User: The target is a PapB/FocB family fimbrial expression transcriptional regulator from Escherichia, and the binder is a nanobody.

Target sequence: MKYVIMPGEVKDNLFEGIINISSIRSEKVIMSLYDYFVLGFTRNEICSKNGINPGYLSIKIREFHDLYKKIHTIFPVNK

Starting design: QVQLVESGGGLVQPGGSLRLSCAASGFTFNYYLMNWVRQPPGKGLEWVSAISSSFGFTYYADSVEGRFTIIRDNDKKMVYLQMTSLKTEDTAVYYCARVEGPRGNARTEHAEPEGQGTQVTVSS

Predicted structure:
């Protein structure tokens, strides 16, 4: 996979843009994804901190990552 | 010409309050999570607080949680740190900082000072 996101690699504005085009609306989920993608918290830290189910978090991480990949497939410039 | 200009520091007694300000220019302010970090006398940098750009998520070091409040005004390109119940241990030079890269860590790993800072001294 050419566009793999490492934790903490997403800038704040890109995160907002991806959330805005997604169906994700739960504040707990958005905060958990922000902690993961923007701040680089581990999955274990996020589950402990936010009380989110680990399996559910993994599903939402994949959902966000899939949108990220689609955007970079359409616009293949490094941004 | 990134500029971050901190102000509002001073000398205060334990239990007192101060409000720090950070004026930002020379970059797209709304793109960045903004931080306060501090350097106590003779010590390295300590992360204090962070605030996200759009969602209003706030983060605090354990040592300041419940006493400090971070606030952001994207229209004015300002970050504030409202400090209450100040302790002598809060004595430090305070800097605001942005996270530039995608390698932001939950706390201070990539939040480096860019301004001169503002001195806070808490003394009896």
């Amino acid at each position: 996979m050419k566009y793999v996101i490492m934790p903490g690699e997403v800038k704040d504005n890109l995160f907002e843009g991806i959330i805005n085009i997604s169906s994700i609306r739960s504040e707990k989920v958005i905060m958990s994804l922000y902690d993961y993608f923007v701040l680089g918290f581990t999955r274990n830290e996020i589950c402990s901190k936010n009380g989110i189910n680990p399996g559910y978090l993994s599903i939402k991480i994949r959902e966000f990552h899939d949108l990220y990949k689609k955007i970079h497939t359409i616009f293949p410039v490094n941004k | 010409q990134v500029q971050l200009v901190e102000s509002g520091g001073g000398l205060v007694q334990p239990g007192g309050s101060l409000r720090l300000s950070c004026a930002a220019s020379g970059f797209t302010f709304n793109y960045y999570l903004m931080n306060w970090v501090r350097q106590p006398p003779g010590k390295g940098l300590e992360w204090v607080s962070a605030i996200s750009s759009s969602f209003g998520f706030t983060y605090y070091a354990d040592s300041v949680e419940g006493r400090f409040t971070i606030i952001r005004d994207n229209d004015k390109k300002m970050v504030y740190l409202q400090m209450t119940s100040l302790k002598t241990e809060d004595t430090a030079v305070y800097y605001c900082a942005r996270v530039e890269g995608p390698r932001g860590n939950a706390r201070t790993e990539h939040a480096e000072p860019e301004g001169q800072g503002t001195q806070v001294t808490v003394s009896s």

How does this design sit on the target?

Advisor: Binder F55, F57 and Y59 cover a largely hydrophobic helical surface that includes target F15, I19, I30, M31, Y34 and L39, with Y59 also hydrogen-bonding to target D35. Binder L33 and S52 lean on target Y34, while S53 and S54 hydrogen-bond to target D12 and E16. Binder P102 and R103 pair backbones with the target loop at E9 and G8. Numbering is sequential along each chain, not by an antibody scheme. All structures and binding changes here are computed, not measured.

User: Suppose the binder gets the swap G101→T. What happens to binding?

Advisor: Predicted binding stays put. Glycine has no steady contact, and threonine only grazes target K11, while binder R103 loses its backbone bond to target G8. The start remains the working design.

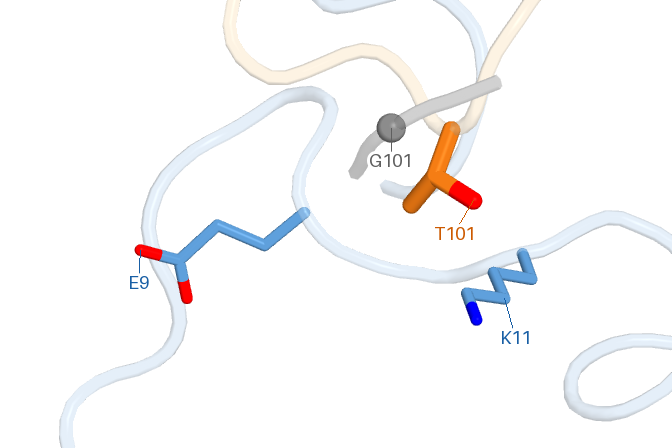
G101→T near target E9 and K11, with the old side chain gray, the new one orange and target residues blue. Only one of the repeated predictions is pictured each time, with dashes for its possible hydrogen bonds; the text follows the consensus of the predictions, so the two can differ.

User: Is T108→Y a neutral change?

Advisor: No, it is predicted to help, and it enters the working design. Threonine makes no lasting contact, whereas tyrosine rests against target L39 and F41, and binder E109 also meets F41. Covering these hydrophobic side chains probably outweighs the hydrogen bonds lost from binder S54 to target E16 and from binder R103 to target G8.

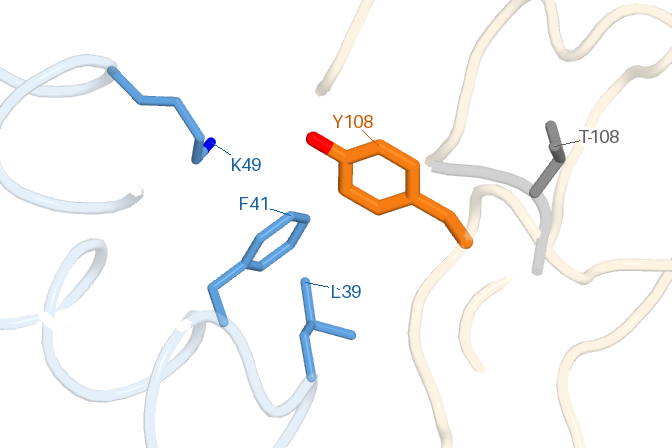
T108→Y with target L39, F41 and K49, the old binder laid onto the new pose.

User: Would the S52→V variant outcompete the working design?

Advisor: No, it is expected to lose, so serine stays. Both residues lie against target Y34, and the contacts don't explain the drop. Branched valine may be awkward in a space that suits a small polar group.

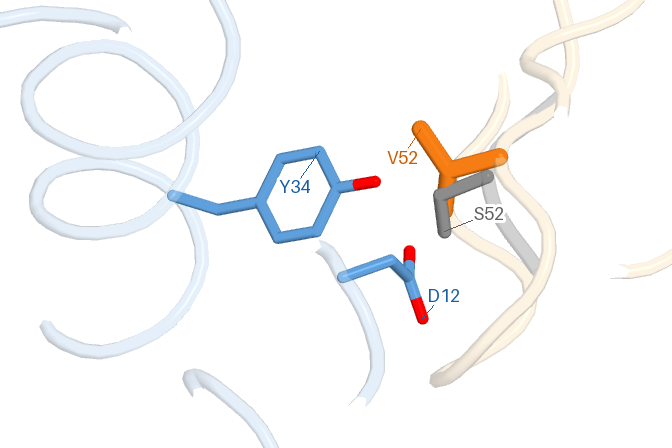
S52→V beside target D12 and Y34.

User: With Y108 in place, does G101→T improve binding?

Advisor: No, modelled binding is neither better nor worse, and glycine stays. Threonine adds only glancing contact with target G8, V10 and V38. Binder S54 regains its bond to target E16, but binder E109 leaves target F41.

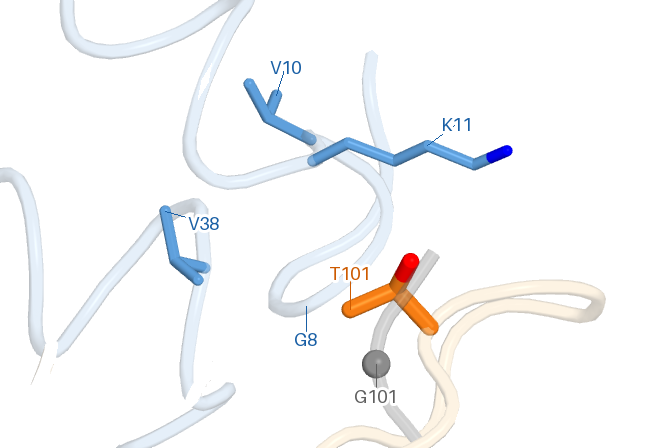
G101→T among target G8, V10, K11 and V38.

User: What happens to binding with R107→E?

Advisor: It is predicted to decrease, so arginine is kept. Arginine forms a salt bridge with target E45, lies against target F41 and pairs backbones with target L39. Glutamate holds none of these, plausibly because E45 repels its negative charge.

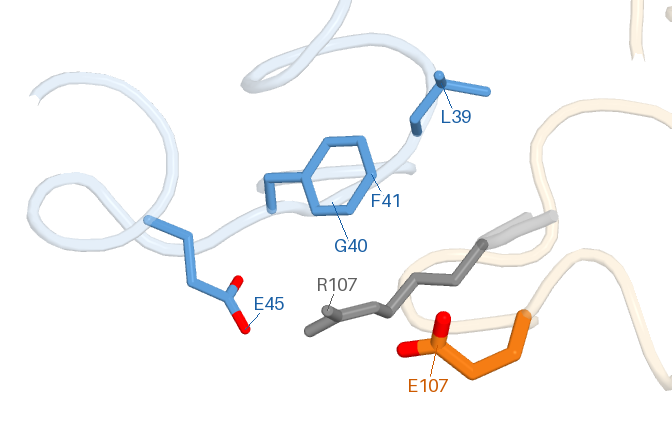
R107→E with target L39, G40, F41 and E45.

User: Is S52→Y neutral as far as binding goes?

Advisor: No, it is predicted to be severely detrimental and is dropped. Serine fits against target Y34, but the tyrosine variant cannot be placed reliably, leaving no new contacts to read. Together with valine, it suggests there is little room here.

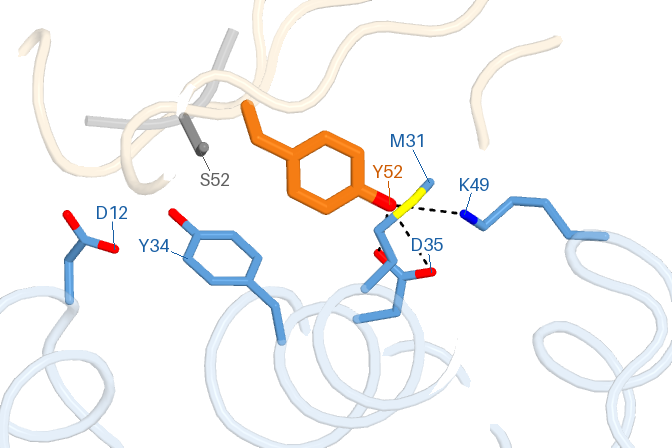
S52→Y with target D12, M31, Y34 and D35.

User: Would F55→R beat the working design for the target?

Advisor: No, it is expected to lose, and F55 stays. The ring contacts target F15, E16, I19 and I30. Arginine keeps E16 and I30 and adds a salt bridge to E16, but gives up F15 and I19. The charge pair apparently cannot repay the lost hydrophobic contact.

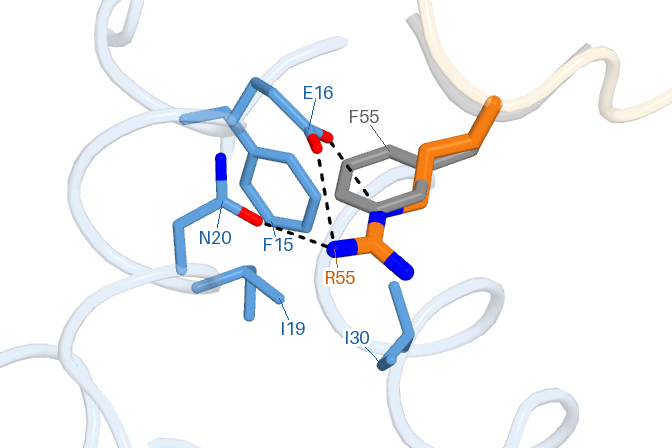
F55→R among target F15, E16, I19 and I30.

User: Does E109→I represent an improvement?

Advisor: No, it is a predicted regression, so glutamate remains. Glutamate rests on target F41, whereas isoleucine only brushes target L39, although binder S54 recovers its bond to target E16. Extra hydrophobicity seems of little use when the side chain doesn't settle against the surface.

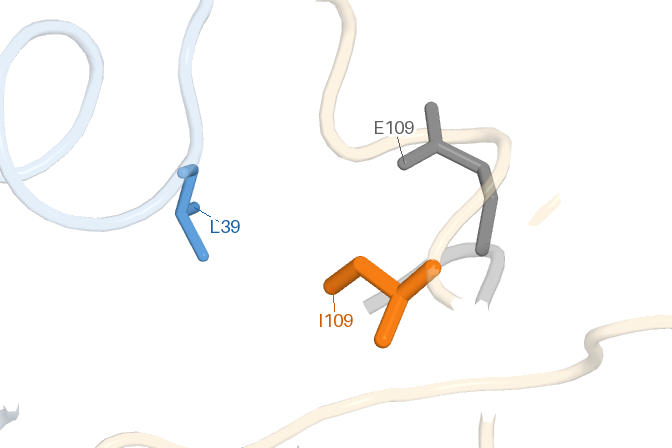
E109→I near target L39, the old binder laid onto the new pose.

User: If P102→G goes in, what happens to binding?

Advisor: Computed binding increases, and G102 joins Y108 in the working design. Proline at this stage leans on target K11, while glycine makes backbone hydrogen bonds with target V10 and V38. Glycine has the backbone NH that proline lacks, and its flexibility may let the loop fit more closely.

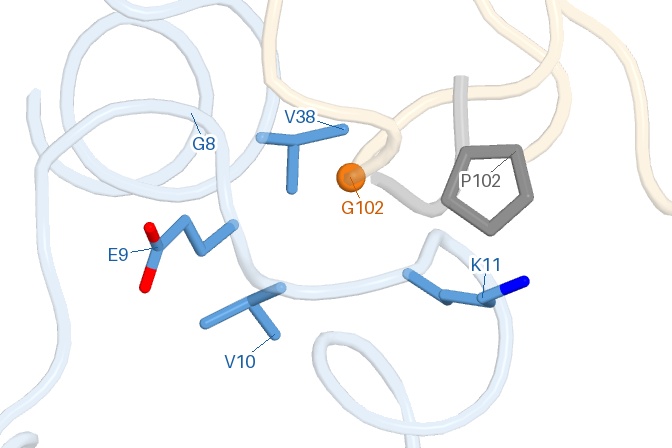
P102→G with target G8, E9, V10, K11 and V38.

User: Is S53→T a neutral swap?

Advisor: Yes, it is neutral in the prediction, so serine stays. Serine lightly touches target D12 and Y34. Threonine sits more firmly against D12, to no evident benefit.

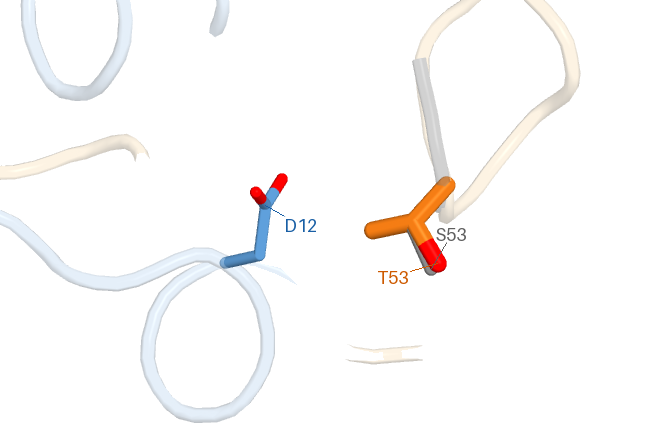
S53→T beside target D12.

User: Would S53→H outcompete the working design?

Advisor: Plausibly not; they are modelled as evenly matched, and the swap is left out. Histidine trades serine's faint contacts with target D12 and Y34 for similarly faint ones with D12 and E16.

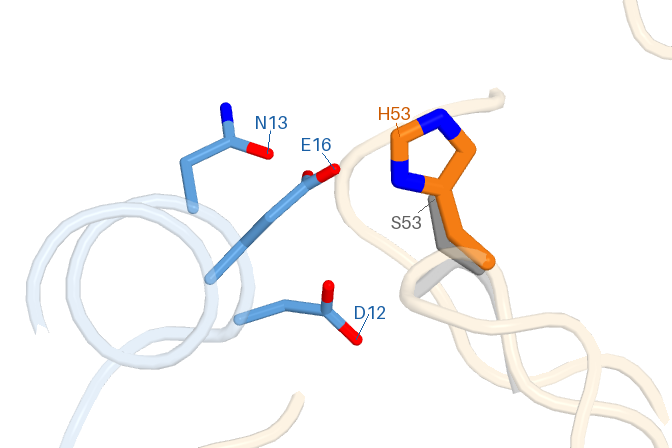
S53→H near target D12, N13 and E16.

User: Does G104→D improve binding?

Advisor: No, predicted binding is about level, and G104 stays. Aspartate loses glycine's backbone bond to target G8 and finds no steady partner. However, binder G102 picks up a backbone bond to G8 and binder Y31 meets target N13, which may compensate.

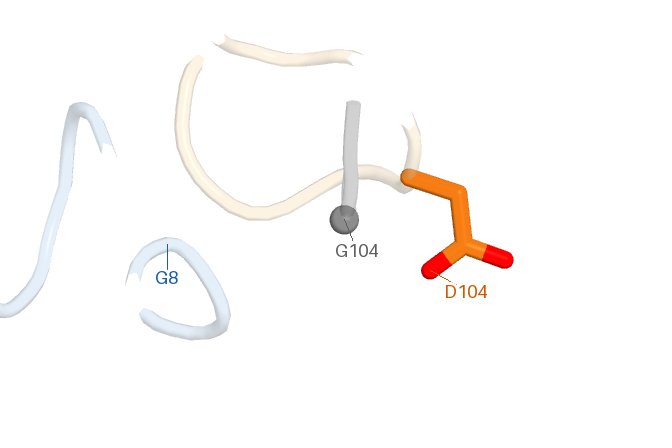
G104→D beside target G8.

User: What does G101→T do to binding with both G102 and Y108 present?

Advisor: Predicted binding increases, and T101 is carried forward. Glycine only skims target V10, K11, D12 and V38. Threonine nestles against K11, D12 and V38 and hydrogen-bonds to the D12 backbone. Binder Y31 gains contact with target N13 and binder S53 a backbone bond to target D12, though G102 loses its bonds to target V10 and V38. This swap is neutral beside P102, so the neighbouring glycine probably lets threonine reach its site.

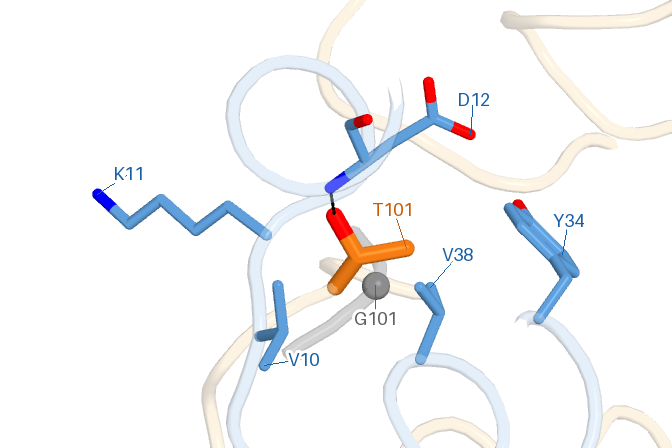
G101→T among target V10, K11, D12, Y34 and V38.

User: Is S53→T neutral on this working design?

Advisor: No, here it is predicted to be detrimental, and serine is retained. Serine now has a backbone hydrogen bond to target D12, which threonine exchanges for slight contact with target D12 and Y34. The earlier S53→T variant has no such bond to lose, which may explain the difference.

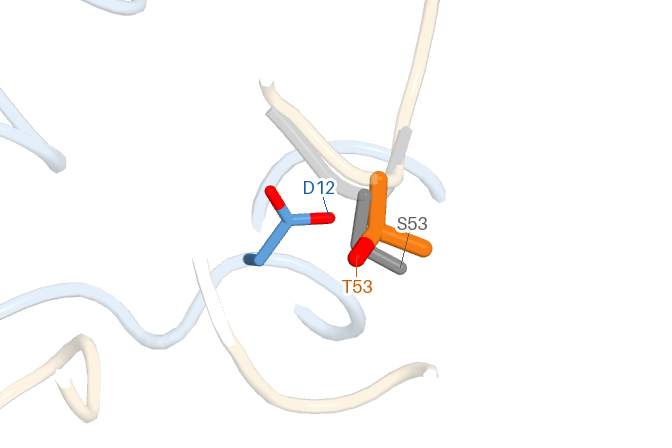
S53→T with target D12.

User: Would the L33→W variant win out over the working design?

Advisor: No, it is expected to lose by a wide margin, so leucine stays. Leucine sits against target L39, while the tryptophan variant has no dependable modelled placement. The bulky ring may crowd the interface, but there are no contacts to confirm that.

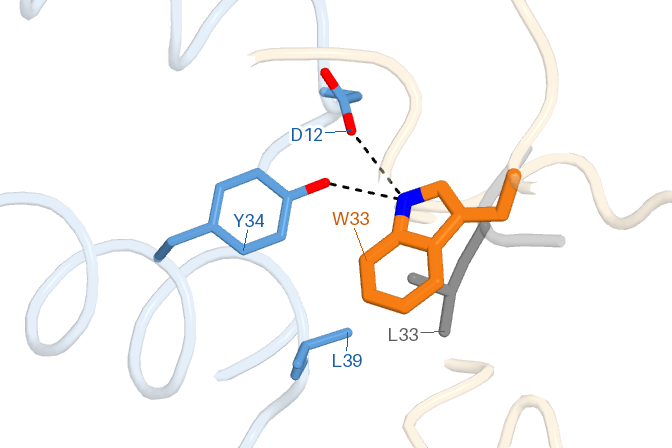
L33→W with target D12, Y34 and L39.

User: With T101 present, is S53→H an improvement?

Advisor: No, computed binding is neither better nor worse, and serine remains. Histidine keeps the backbone bond to target D12 and adds hydrogen bonding and close contact with that residue. Preserving the backbone bond may be why it is tolerated where threonine is not.

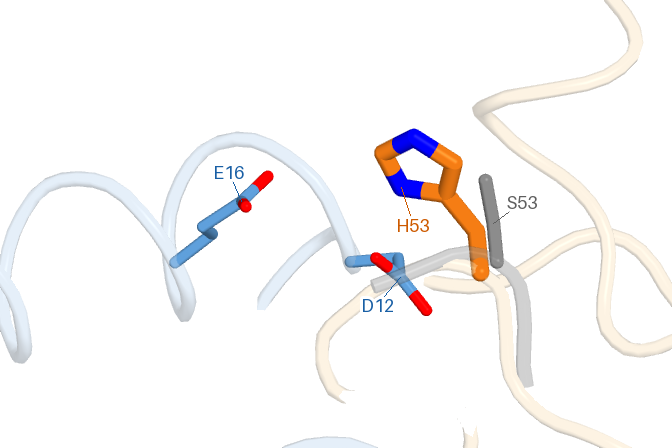
S53→H beside target D12 and E16.

User: Suppose A106→Y is introduced. How does binding respond?

Advisor: It is predicted to hold steady, so alanine stays. Alanine grazes target V38 and L39, and tyrosine merely grazes L39 and G40. Binder T101 loses contact with target K11 and binder R107 its backbone bond to target L39, at no apparent cost.

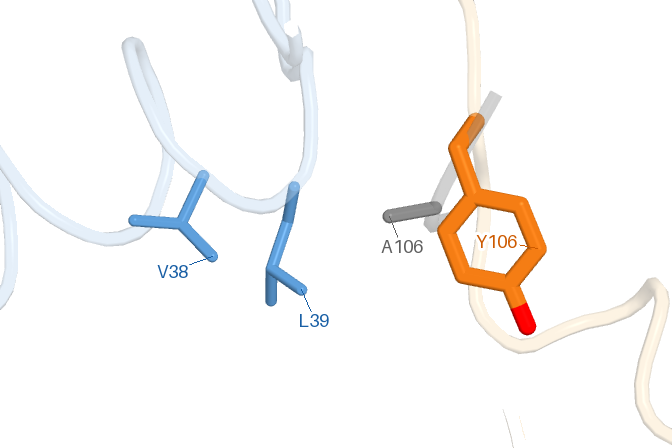
A106→Y near target V38 and L39.

User: Is G102→N neutral for binding?

Advisor: No, it is modelled as harmful, and glycine is kept. Glycine lightly follows target G8 through K11. Asparagine presses on K11, while binder T101 loses that contact, binder Y31 leaves target N13 and binder S53 loses its bond to target D12. As with proline, a side chain here seems to hinder the loop's fit.

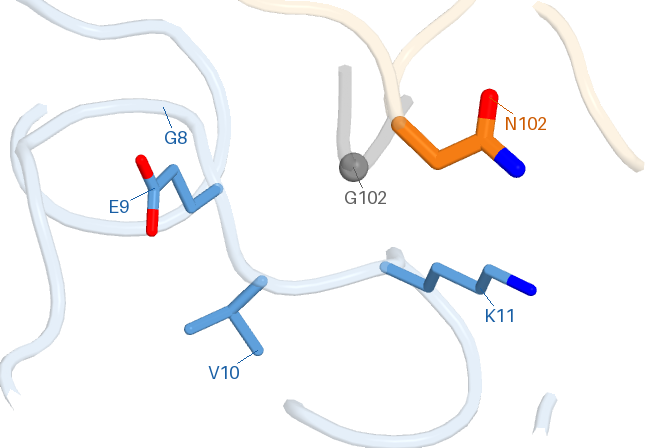
G102→N with target G8, E9, V10 and K11.

User: Which design ranks best overall, and what does this target want from a binder?

Advisor: The best carries G101→T, P102→G and T108→Y. It is predicted to bind far better than the start, with moderate confidence in the modelled interface.

Final design: QVQLVESGGGLVQPGGSLRLSCAASGFTFNYYLMNWVRQPPGKGLEWVSAISSSFGFTYYADSVEGRFTIIRDNDKKMVYLQMTSLKTEDTAVYYCARVETGRGNARYEHAEPEGQGTQVTVSS

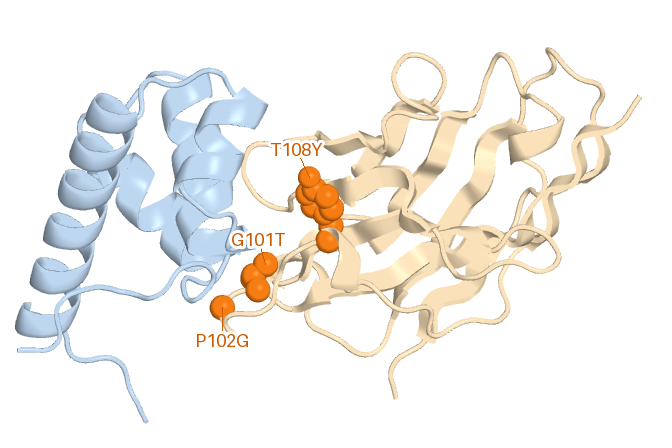
The whole final complex, with the target pale blue, the binder pale orange and side chains that differ from the start as orange spheres.

The predictions favor hydrophobic cover for the target's helices, supplied here by binder F55, F57, Y59 and L33, although 57 and 59 are never varied. Around target L39, F41 and E45, they favor an aromatic ring at binder 108, positively charged arginine at 107, and glutamate over isoleucine at 109.

Along target G8 to D12, they favor a close-fitting, hydrogen-bonded binder loop, with flexible glycine at 102 and threonine at 101, which helps only once that glycine is present. Binder 52 does best as a small serine, and 53 as serine or histidine, both of which keep the backbone bond to target D12.

They disfavor extra bulk at binder 33 and 52, a negative charge facing target E45, arginine in place of the ring at binder 55, proline or asparagine at 102, and threonine at 53 alongside T101.